Target, the cell division ATP-binding protein FtsE from a Poribacteria bacterium: MIQVHQVSFSYGELSVLEKVSFRVERGEFAFLVGPSGAGKTTLLRLLFRDLVPTAGDMSILGQQLSELTRLSLPYFRQKIGIVFQDFKFVPHKTVQQNLALPQKLIGAKPAALRENVNKLLHQMGLAHHKDARPADISGNERQRLAIARAVINRPLLLLADAPTGDLDARLSLEMMALLDALNFQGMTILVATSDKQLAQKCNKRIIELRDGSIR

Starting nanobody (VHH): ELQLVESGGGLVQAGGSLTVSCAASGRTFSPPAMGWSRQAPGKERELVAGISLFGGAFYADSVKGRFTISRDNAKNTLYLQMNSLKPEDTAMYYCAAVLRFFFDNMDRENYDYWGQGTQVTVSG

Structure prediction before any mutation:
């Protein structure tokens, strides 16, 4: 469950969010919809504690984000998968090596890690590219890899920033089908997008953000 | 609610070919995986083929090289092309779907929904 109460954020004097309040229930799949520049990426970064709000309060899964310390923050983040708009792949590592990183970070044993990576590569249609670099696979394949990496540790919450990018409408719905399957298993999902038509086609709750405020 | 409707079953001579299909409806999103199982009289139901959303397919040893599974995600339809049919392929063929993200295609307990089946009978 996500709770955001009267959150504001500024980059110096540049106000990006102003008194934003909303909630997402546990097990809910919701869209955060708004035009470019509305503050969607900033809001996801606040929820991931990549940024700290200028004012207001946030909690995720009963954890007040203001109470997180340098020591507790990594454990909080392990409960959250995130798909960045720019993906942030390690460019010199292969597809399978990029997918393995979250498993290595939690100390997964080599046999379990190999099994989890191989299963997910197969499910994502990426097994034939396992030794390729991220730059050498298609945009659609990079998107599938980004989702797979975000969820291989089975987080309780997935935050996705524009996960359909430049994909056509059919491929965008296929990406949403992956998220729907994660949500079917109980994962809470918040997707930020400027594509309101896609969000409407998914028949999920829409939270509108415009000019730094919830509408 | 997801609904699966099979079609294309029928009577075919040994050595012949048949395609069965399955239309999925009732949900916005294509299932992460779909598959075919079959049950012959007096036998346990067995998974014969499965396919993921992005085309990864598996086959039971009994049908490898003879059966081809495919899916059309735009039409939300699953196909099984059956070639070189044998009398032992005679069975009720059931369409199935996985709605979970984390699953094993070879494990029938991972399949959440099943159709009513279509009969395939191989004579000779």
């Amino acid at each position: 469950m996500i709770q955001v109460h009267q959150v504001s954020f500024s980059y110096g004097e540049l106000s990006v969010l102003e008194k934003v309040s909303f909630r997402v229930e546990r097990g809910e799949f919701a869209f955060l919809v708004g035009p470019s520049g509305a503050g969607k990426t900033t809001l996801l970064r606040l929820l991931f504690r990549d940024l700290v709000p200028t004012a207001g309060d946030m909690s995720i899964l009963g954890q007040q984000l203001s109470e997180l310390t340098r020591l507790s923050l990594p454990y909080f983040r392990q409960k959250i998968g995130i798909v960045f708009q720019d993906f942030k792949f390690v460019p010199h590592k292969t597809v399978q090596q990029n997918l393995a990183l979250p498993q290595k970070l939690i100390g997964a044993k080599p046999a379990a890690l190999r099994e989890n990576v191989n299963k997910l590569l197969h499910q994502m249609g990426l097994a034939h590219h396992k030794d390729a670099r991220p730059a050498d696979i298609s945009g659609n394949e990079r998107q599938r890899l980004a989702i797979a990496r975000a969820v291989i540790n089975r987080p309780l919450l997935l935050l996705a920033d524009a996960p359909t990018g430049d994909l056509d409408a059919r491929l965008s719905l296929e990406m949403m089908a992956l998220l729907d399957a994660l949500n079917f298993q109980g994962m809470t999902i918040l997707v930020a997008t400027s594509d309101k038509q896609l969000a409407q086609k998914c028949n999920k709750r829409i939270i509108e953000l415009r000019d730094g405020s919830i509408r | 609610e997801l609904q699966l409707v099979e079609s294309g079953g029928g009577l075919v001579q040994a050595g012949g070919s048949l395609t069965v299909s399955c239309a999925a409806s009732g949900r916005t999103f294509s299932p992460p995986a779909m598959g075919w199982s079959r049950q012959a009289p007096g036998k346990e139901r067995e998974l014969v083929a499965g396919i993921s959303l992005f085309g990864g397919a598996f086959y039971a040893d009994s049908v490898k090289g003879r059966f081809t599974i495919s899916r059309d995600n735009a039409k939300n339809t699953l196909y099984l092309q059956m070639n070189s049919l044998k009398p032992e392929d005679t069975a009720m063929y059931y369409c199935a779907a996985v709605l979970r993200f984390f699953f094993d295609n070879m494990d029938r307990e991972n399949y959440d929904y099943w159709g009513q089946g279509t009969q395939v009978t191989v004579s000779g």

The site was a mostly helical surface of FtsE, built largely from residues 116–125 and 170–185. In the starting model, the binder laid Phe29 of CDR1, Phe54 of CDR2, and Phe101 and Phe102 of CDR3 against it. Numbering runs sequentially along each chain and follows no antibody scheme.

Nothing was measured in the lab: all structures were predicted, and each effect was judged by a computed interface score. Each variant was made from, and compared with, the best design so far, called the template.

## Variant 1: Gly56Pro

Gly56Pro in CDR2 ranked level with the template. Glycine had only grazed target His122, while proline rested against target Gly125. The loop appeared to accept a more rigid residue without profiting from it, and the swap was not kept.

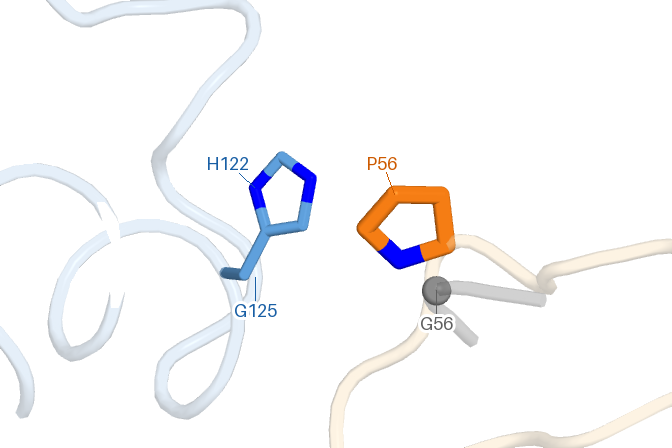
Gly56Pro near target His122 and Gly125, with the old residue gray, the new one orange and target residues blue. Each close-up shows one of several predicted models, with close polar atoms joined by dashes; the text follows the consensus of the predictions, so the two can differ.

## Variant 2: Phe54Arg

Phe54Arg in CDR2 was predicted to impair binding. The ring had packed against target Met124, Arg144, Met175 and Leu178. Arginine formed a salt bridge with target Glu174, but gave up the three nonpolar partners and brought its positive charge close to target Arg144, which probably outweighed the gain.

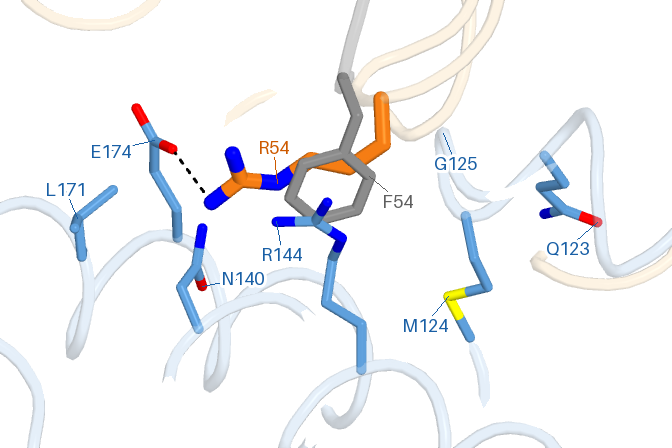
Phe54Arg with target Met124, Arg144 and Glu174.

## Variant 3: Leu53Ile

Leu53Ile in CDR2 left predicted affinity about unchanged and was set aside. Leucine had leaned on target Leu178, whereas isoleucine only brushed target Glu174 and Ala177. The original contact therefore seemed to contribute little in this template.

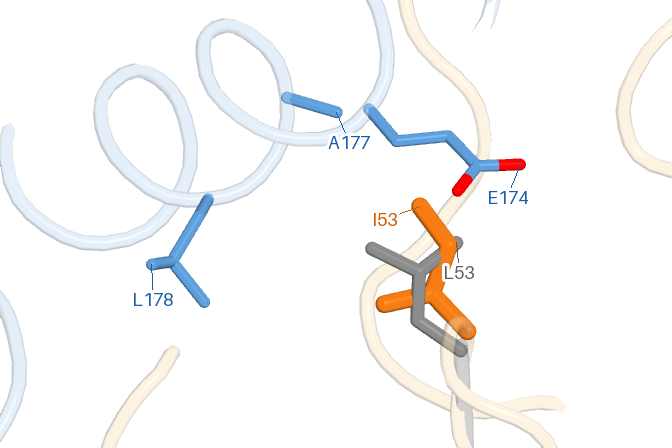
Leu53Ile beside target Glu174, Ala177 and Leu178.

## Variant 4: Pro32Arg and Phe102Leu

Pro32Arg in CDR1 together with Phe102Leu in CDR3 ranked worse. Arginine kept proline's contact with target Ala181 and added a hydrogen bond to target Gln123. Binder Phe102 had covered target Val151, Arg154, Leu182 and Gln185, with a backbone hydrogen bond to the last. Leucine made only glancing contacts, although binder Phe103 now reached target Arg154. The lost packing was a plausible cause, but neither swap was tested alone.

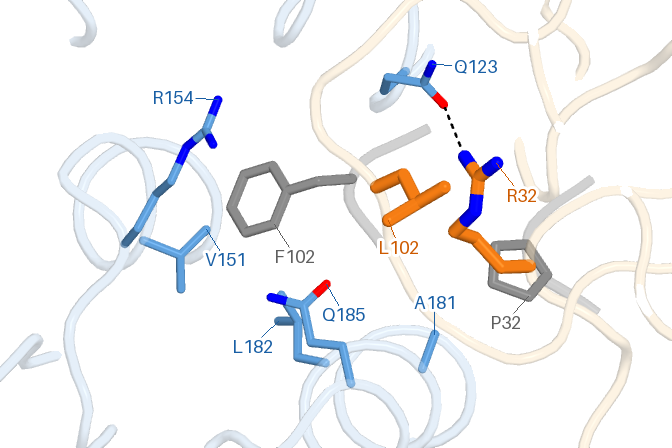
Pro32Arg and Phe102Leu with target Gln123, Val151, Arg154, Ala181 and Gln185.

## Variant 5: Arg27Tyr

The predicted effect of Arg27Tyr in CDR1 was neutral, and the template stood. A hydrogen bond to target Asp180 replaced the salt bridge to the same residue, and binder Leu53 lost its contact with target Leu178. An uncharged donor seemed an adequate partner for the carboxylate.

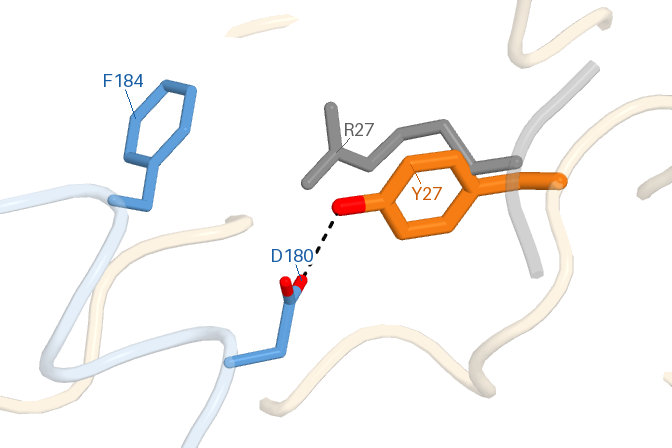
Arg27Tyr near target Asp180 and Phe184.

## Variant 6: Phe54Glu

Phe54Glu was inferior by the score. Glutamate formed a salt bridge with target Arg144 and still touched target Met124, but no longer reached Met175 or Leu178. With both charges ranking below phenylalanine, this patch appeared to value nonpolar coverage above an ion pair.

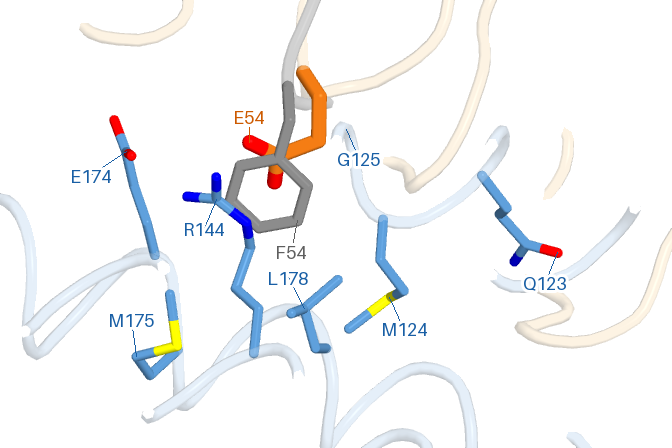
Phe54Glu among target Met124, Arg144, Met175 and Leu178.

## Variant 7: Leu53Phe and Leu99Asn

Combining Leu53Phe with Leu99Asn in CDR3 was expected to reduce affinity sharply. The new ring lay on target Glu174 and Ala177 instead of Leu178, while asparagine stayed against target Phe184. Elsewhere, binder Asn73 lost its hydrogen bond to target Glu174, and binder Phe102 its packing on target Gln185. Added bulk at 53 or a small polar group at 99 could each have unsettled the fit.

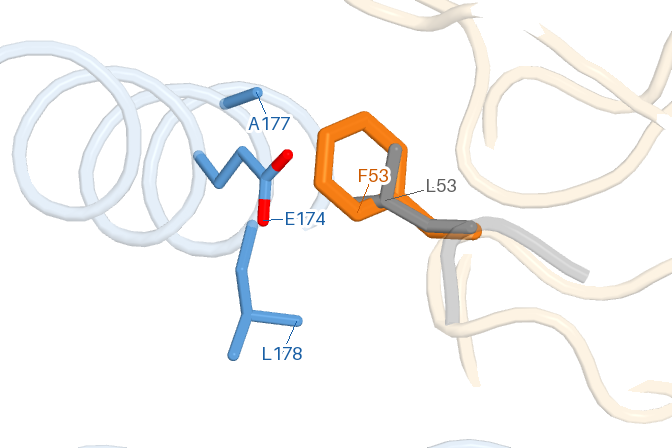
Leu53Phe with target Glu174, Ala177 and Leu178.

## Variant 8: Arg27Leu

Arg27Leu had a negative predicted effect. The salt bridge to target Asp180 disappeared, and leucine found no lasting partner. Unlike tyrosine, its side chain cannot donate a hydrogen bond, which likely explained the difference.

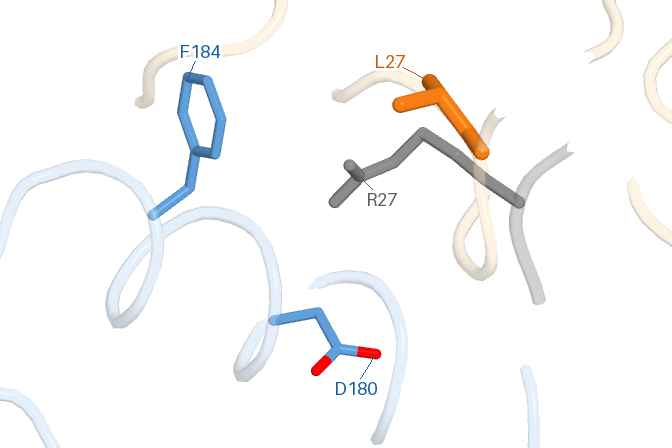
Arg27Leu near target Asp180 and Phe184.

## Variant 9: Leu53Lys and Leu99Val

Leu53Lys paired with Leu99Val ranked far worse. The two leucines had contacted target Leu178 and Phe184, respectively. The variant could not be placed reliably on FtsE, so there were no new contacts to explain the drop or divide it between the swaps.

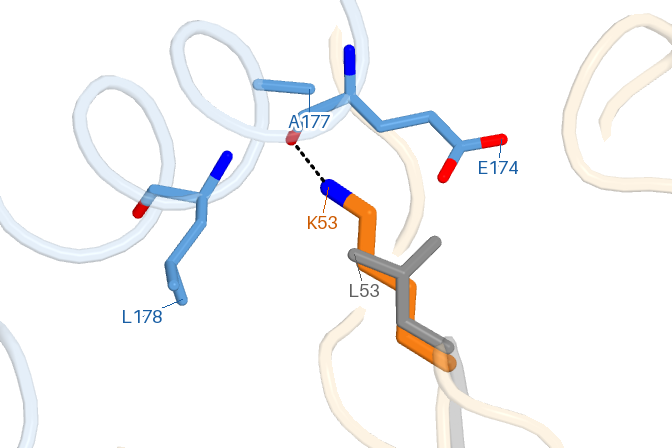
Leu53Lys shown with target Glu174, Ala177 and Leu178.

## Variant 10: Arg27Val

Arg27Val was expected to reduce affinity. Valine made no stable contact in place of the bridge to target Asp180, and binder Phe102 stopped packing against target Gln185. As with leucine, a hydrocarbon side chain apparently had nothing to offer the acid.

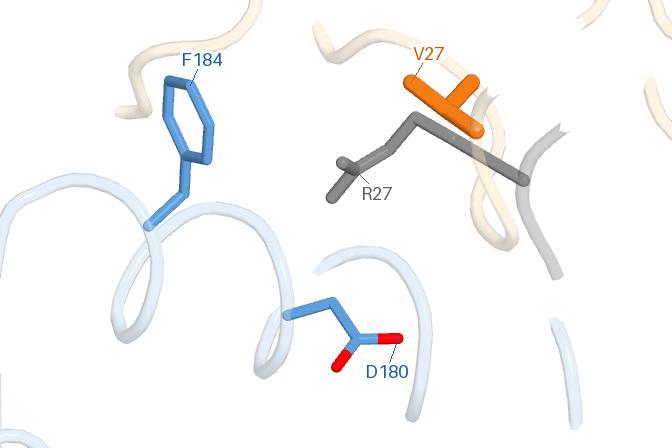
Arg27Val near target Asp180 and Phe184.

## Variant 11: Phe29Ile

Phe29Ile in CDR1 was predicted to impair binding severely. Phenylalanine had lain across target Met176, Ala177, Asp180, Cys202 and Lys204, and isoleucine retained all but Lys204. That small change hardly accounted for so large a drop; perhaps the flat ring filled the space more closely than a branched chain could.

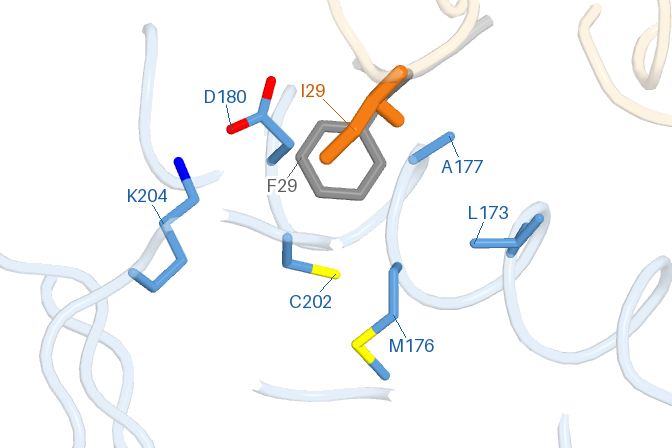
Phe29Ile among target Met176, Ala177, Asp180, Cys202 and Lys204.

## Variant 12: Gly56Arg

Gly56Arg was about equal to the template by the score and was not retained. Arginine turned a faint contact with target His122 into packing and a hydrogen bond, and binder Asp104 gained a salt bridge to target Lys119. The contacts did not reveal why these additions brought no benefit.

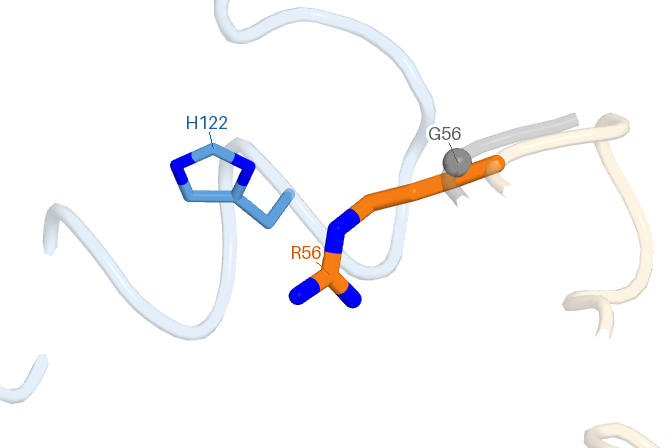
Gly56Arg beside target His122.

## Variant 13: Phe54Arg and Phe102Arg

For Phe54Arg with Phe102Arg, the predicted effect was strongly negative. Two rings that had covered largely nonpolar patches became charged chains, and no trustworthy binding geometry emerged. Phe54Arg alone had cost less, suggesting that arginine at 102 added to the damage.

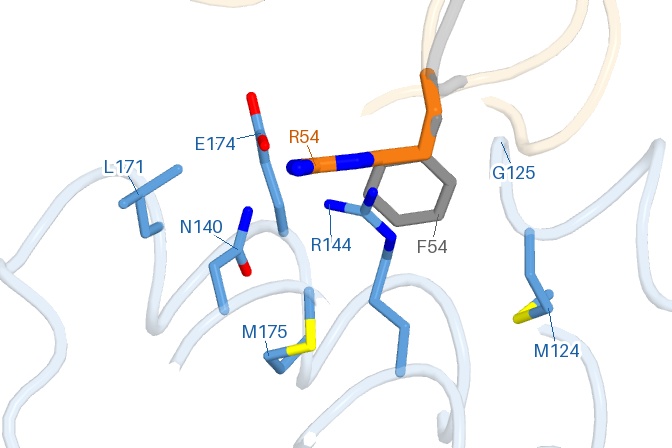
Phe54Arg, with the variant laid onto the earlier design's pose, near target Met124, Arg144 and Glu174.

## Variant 14: Phe58Asp

Phe58Asp in CDR2 was expected to enhance affinity, and this variant became the template. Phenylalanine had made no consistent contact, whereas aspartate packed against target His122 and hydrogen-bonded to it. Binder Ser52 also settled on target Gln123, bonding to its backbone, and framework Ala74 met target Arg170. A short acceptor seemed to suit the histidine and may have let CDR2 sit closer.

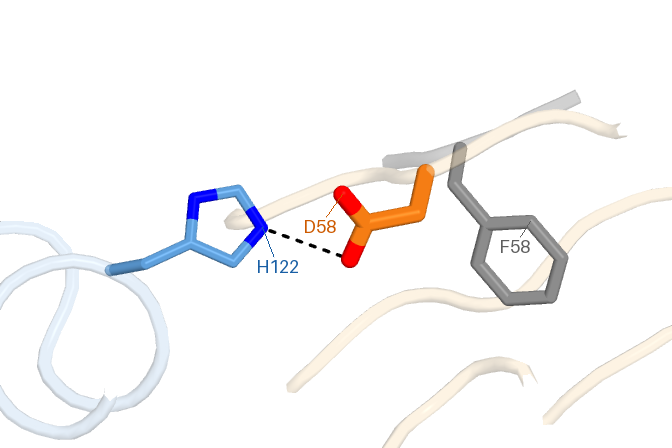
Phe58Asp beside target His122.

## Variant 15: Arg27Tyr

On the template carrying Asp58, Arg27Tyr again ranked about the same. The salt bridge to target Asp180 once more became a hydrogen bond, and binder Phe29 picked up contact with target Lys204. Either donor appeared to serve, and arginine stayed.

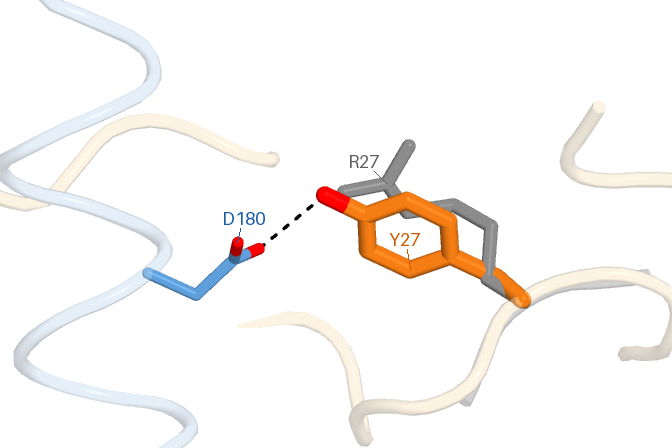
Arg27Tyr next to target Asp180.

## Variant 16: Leu99Arg

Leu99Arg was predicted to improve binding and was carried forward with Asp58. Arginine preserved the packing on target Phe184 and added a salt bridge to target Asp180. Binder Phe29 and Asn73 gained packing on target Lys204 and Glu174, respectively. The long side chain plausibly suited a spot where an aromatic ring and an acid lay together.

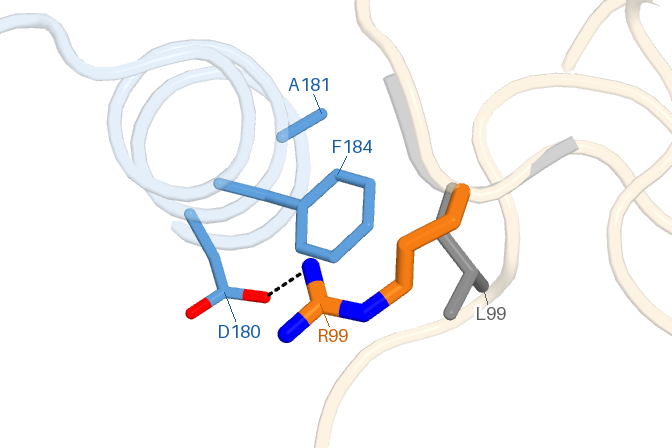
Leu99Arg with target Asp180, Ala181 and Phe184.

## Variant 17: Phe102Ile and Phe103Trp

Phe102Ile with Phe103Trp in CDR3 was superior by the score, and both swaps were kept. Position 102 surrendered its packing and made a backbone hydrogen bond to target Gln123, previously the partner of binder Phe103. Tryptophan spread over target Asn116, Lys119, Leu120, Ile152 and Arg154. Binder Leu53 gained contact with target Ala177 and Leu178, while binder Phe101 exchanged target Val151 for Gln123. The broad indole may have more than replaced the lost ring, but the swaps were only tested together.

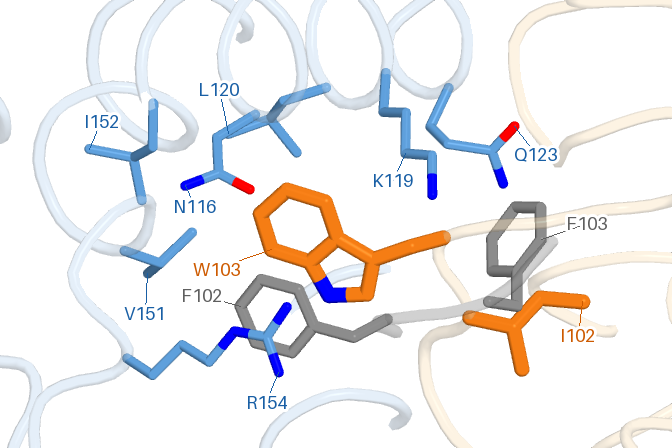
Phe102Ile and Phe103Trp with target Asn116, Lys119, Leu120, Gln123, Ile152 and Arg154.

## The final design

Variant 17 was the best overall. It carried Phe58Asp, Leu99Arg, Phe102Ile and Phe103Trp, ranked far better than the start, and had a confidently predicted interface.

Final sequence: ELQLVESGGGLVQAGGSLTVSCAASGRTFSPPAMGWSRQAPGKERELVAGISLFGGADYADSVKGRFTISRDNAKNTLYLQMNSLKPEDTAMYYCAAVRRFIWDNMDRENYDYWGQGTQVTVSG

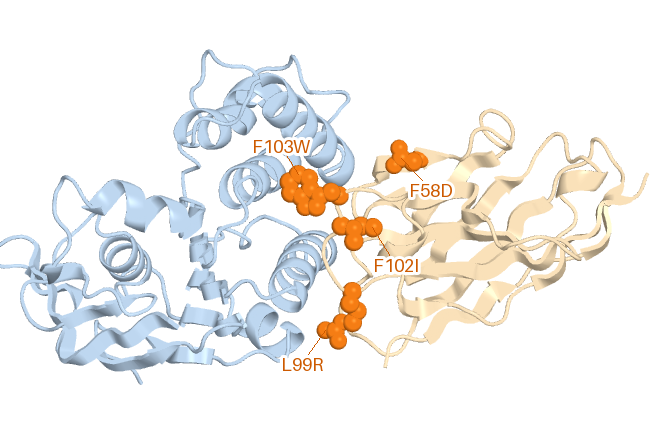
The final complex, with FtsE pale blue, the nanobody pale orange and the side chains that differ from the start as orange spheres.

## What FtsE wants from a binder

The predictions favored aromatic side chains on the nonpolar patches of the site: binder Phe29 by target Met176 and Cys202, and binder Phe54 by target Met124, Met175 and Leu178. In CDR3, Phe101 packed broadly but was never varied, and Trp103 was favored in combination with Ile102.

Around these rings, they favored matched polar groups. Binder position 27 did best with a donor able to reach target Asp180, either arginine or tyrosine, and position 58 with aspartate facing target His122. Arginine was preferred at 99, against target Phe184, although its salt bridge did not persist in the final model. Binder position 56 was indifferent to both swaps tried.

By the same predictions, the things to avoid in the binder were a charge at 54, isoleucine for the ring at 29, and aliphatic residues at 27. Phenylalanine or lysine at 53, asparagine or valine at 99, arginine at 32, and leucine or arginine at 102 also warranted caution, though each ranked poorly only as part of a pair.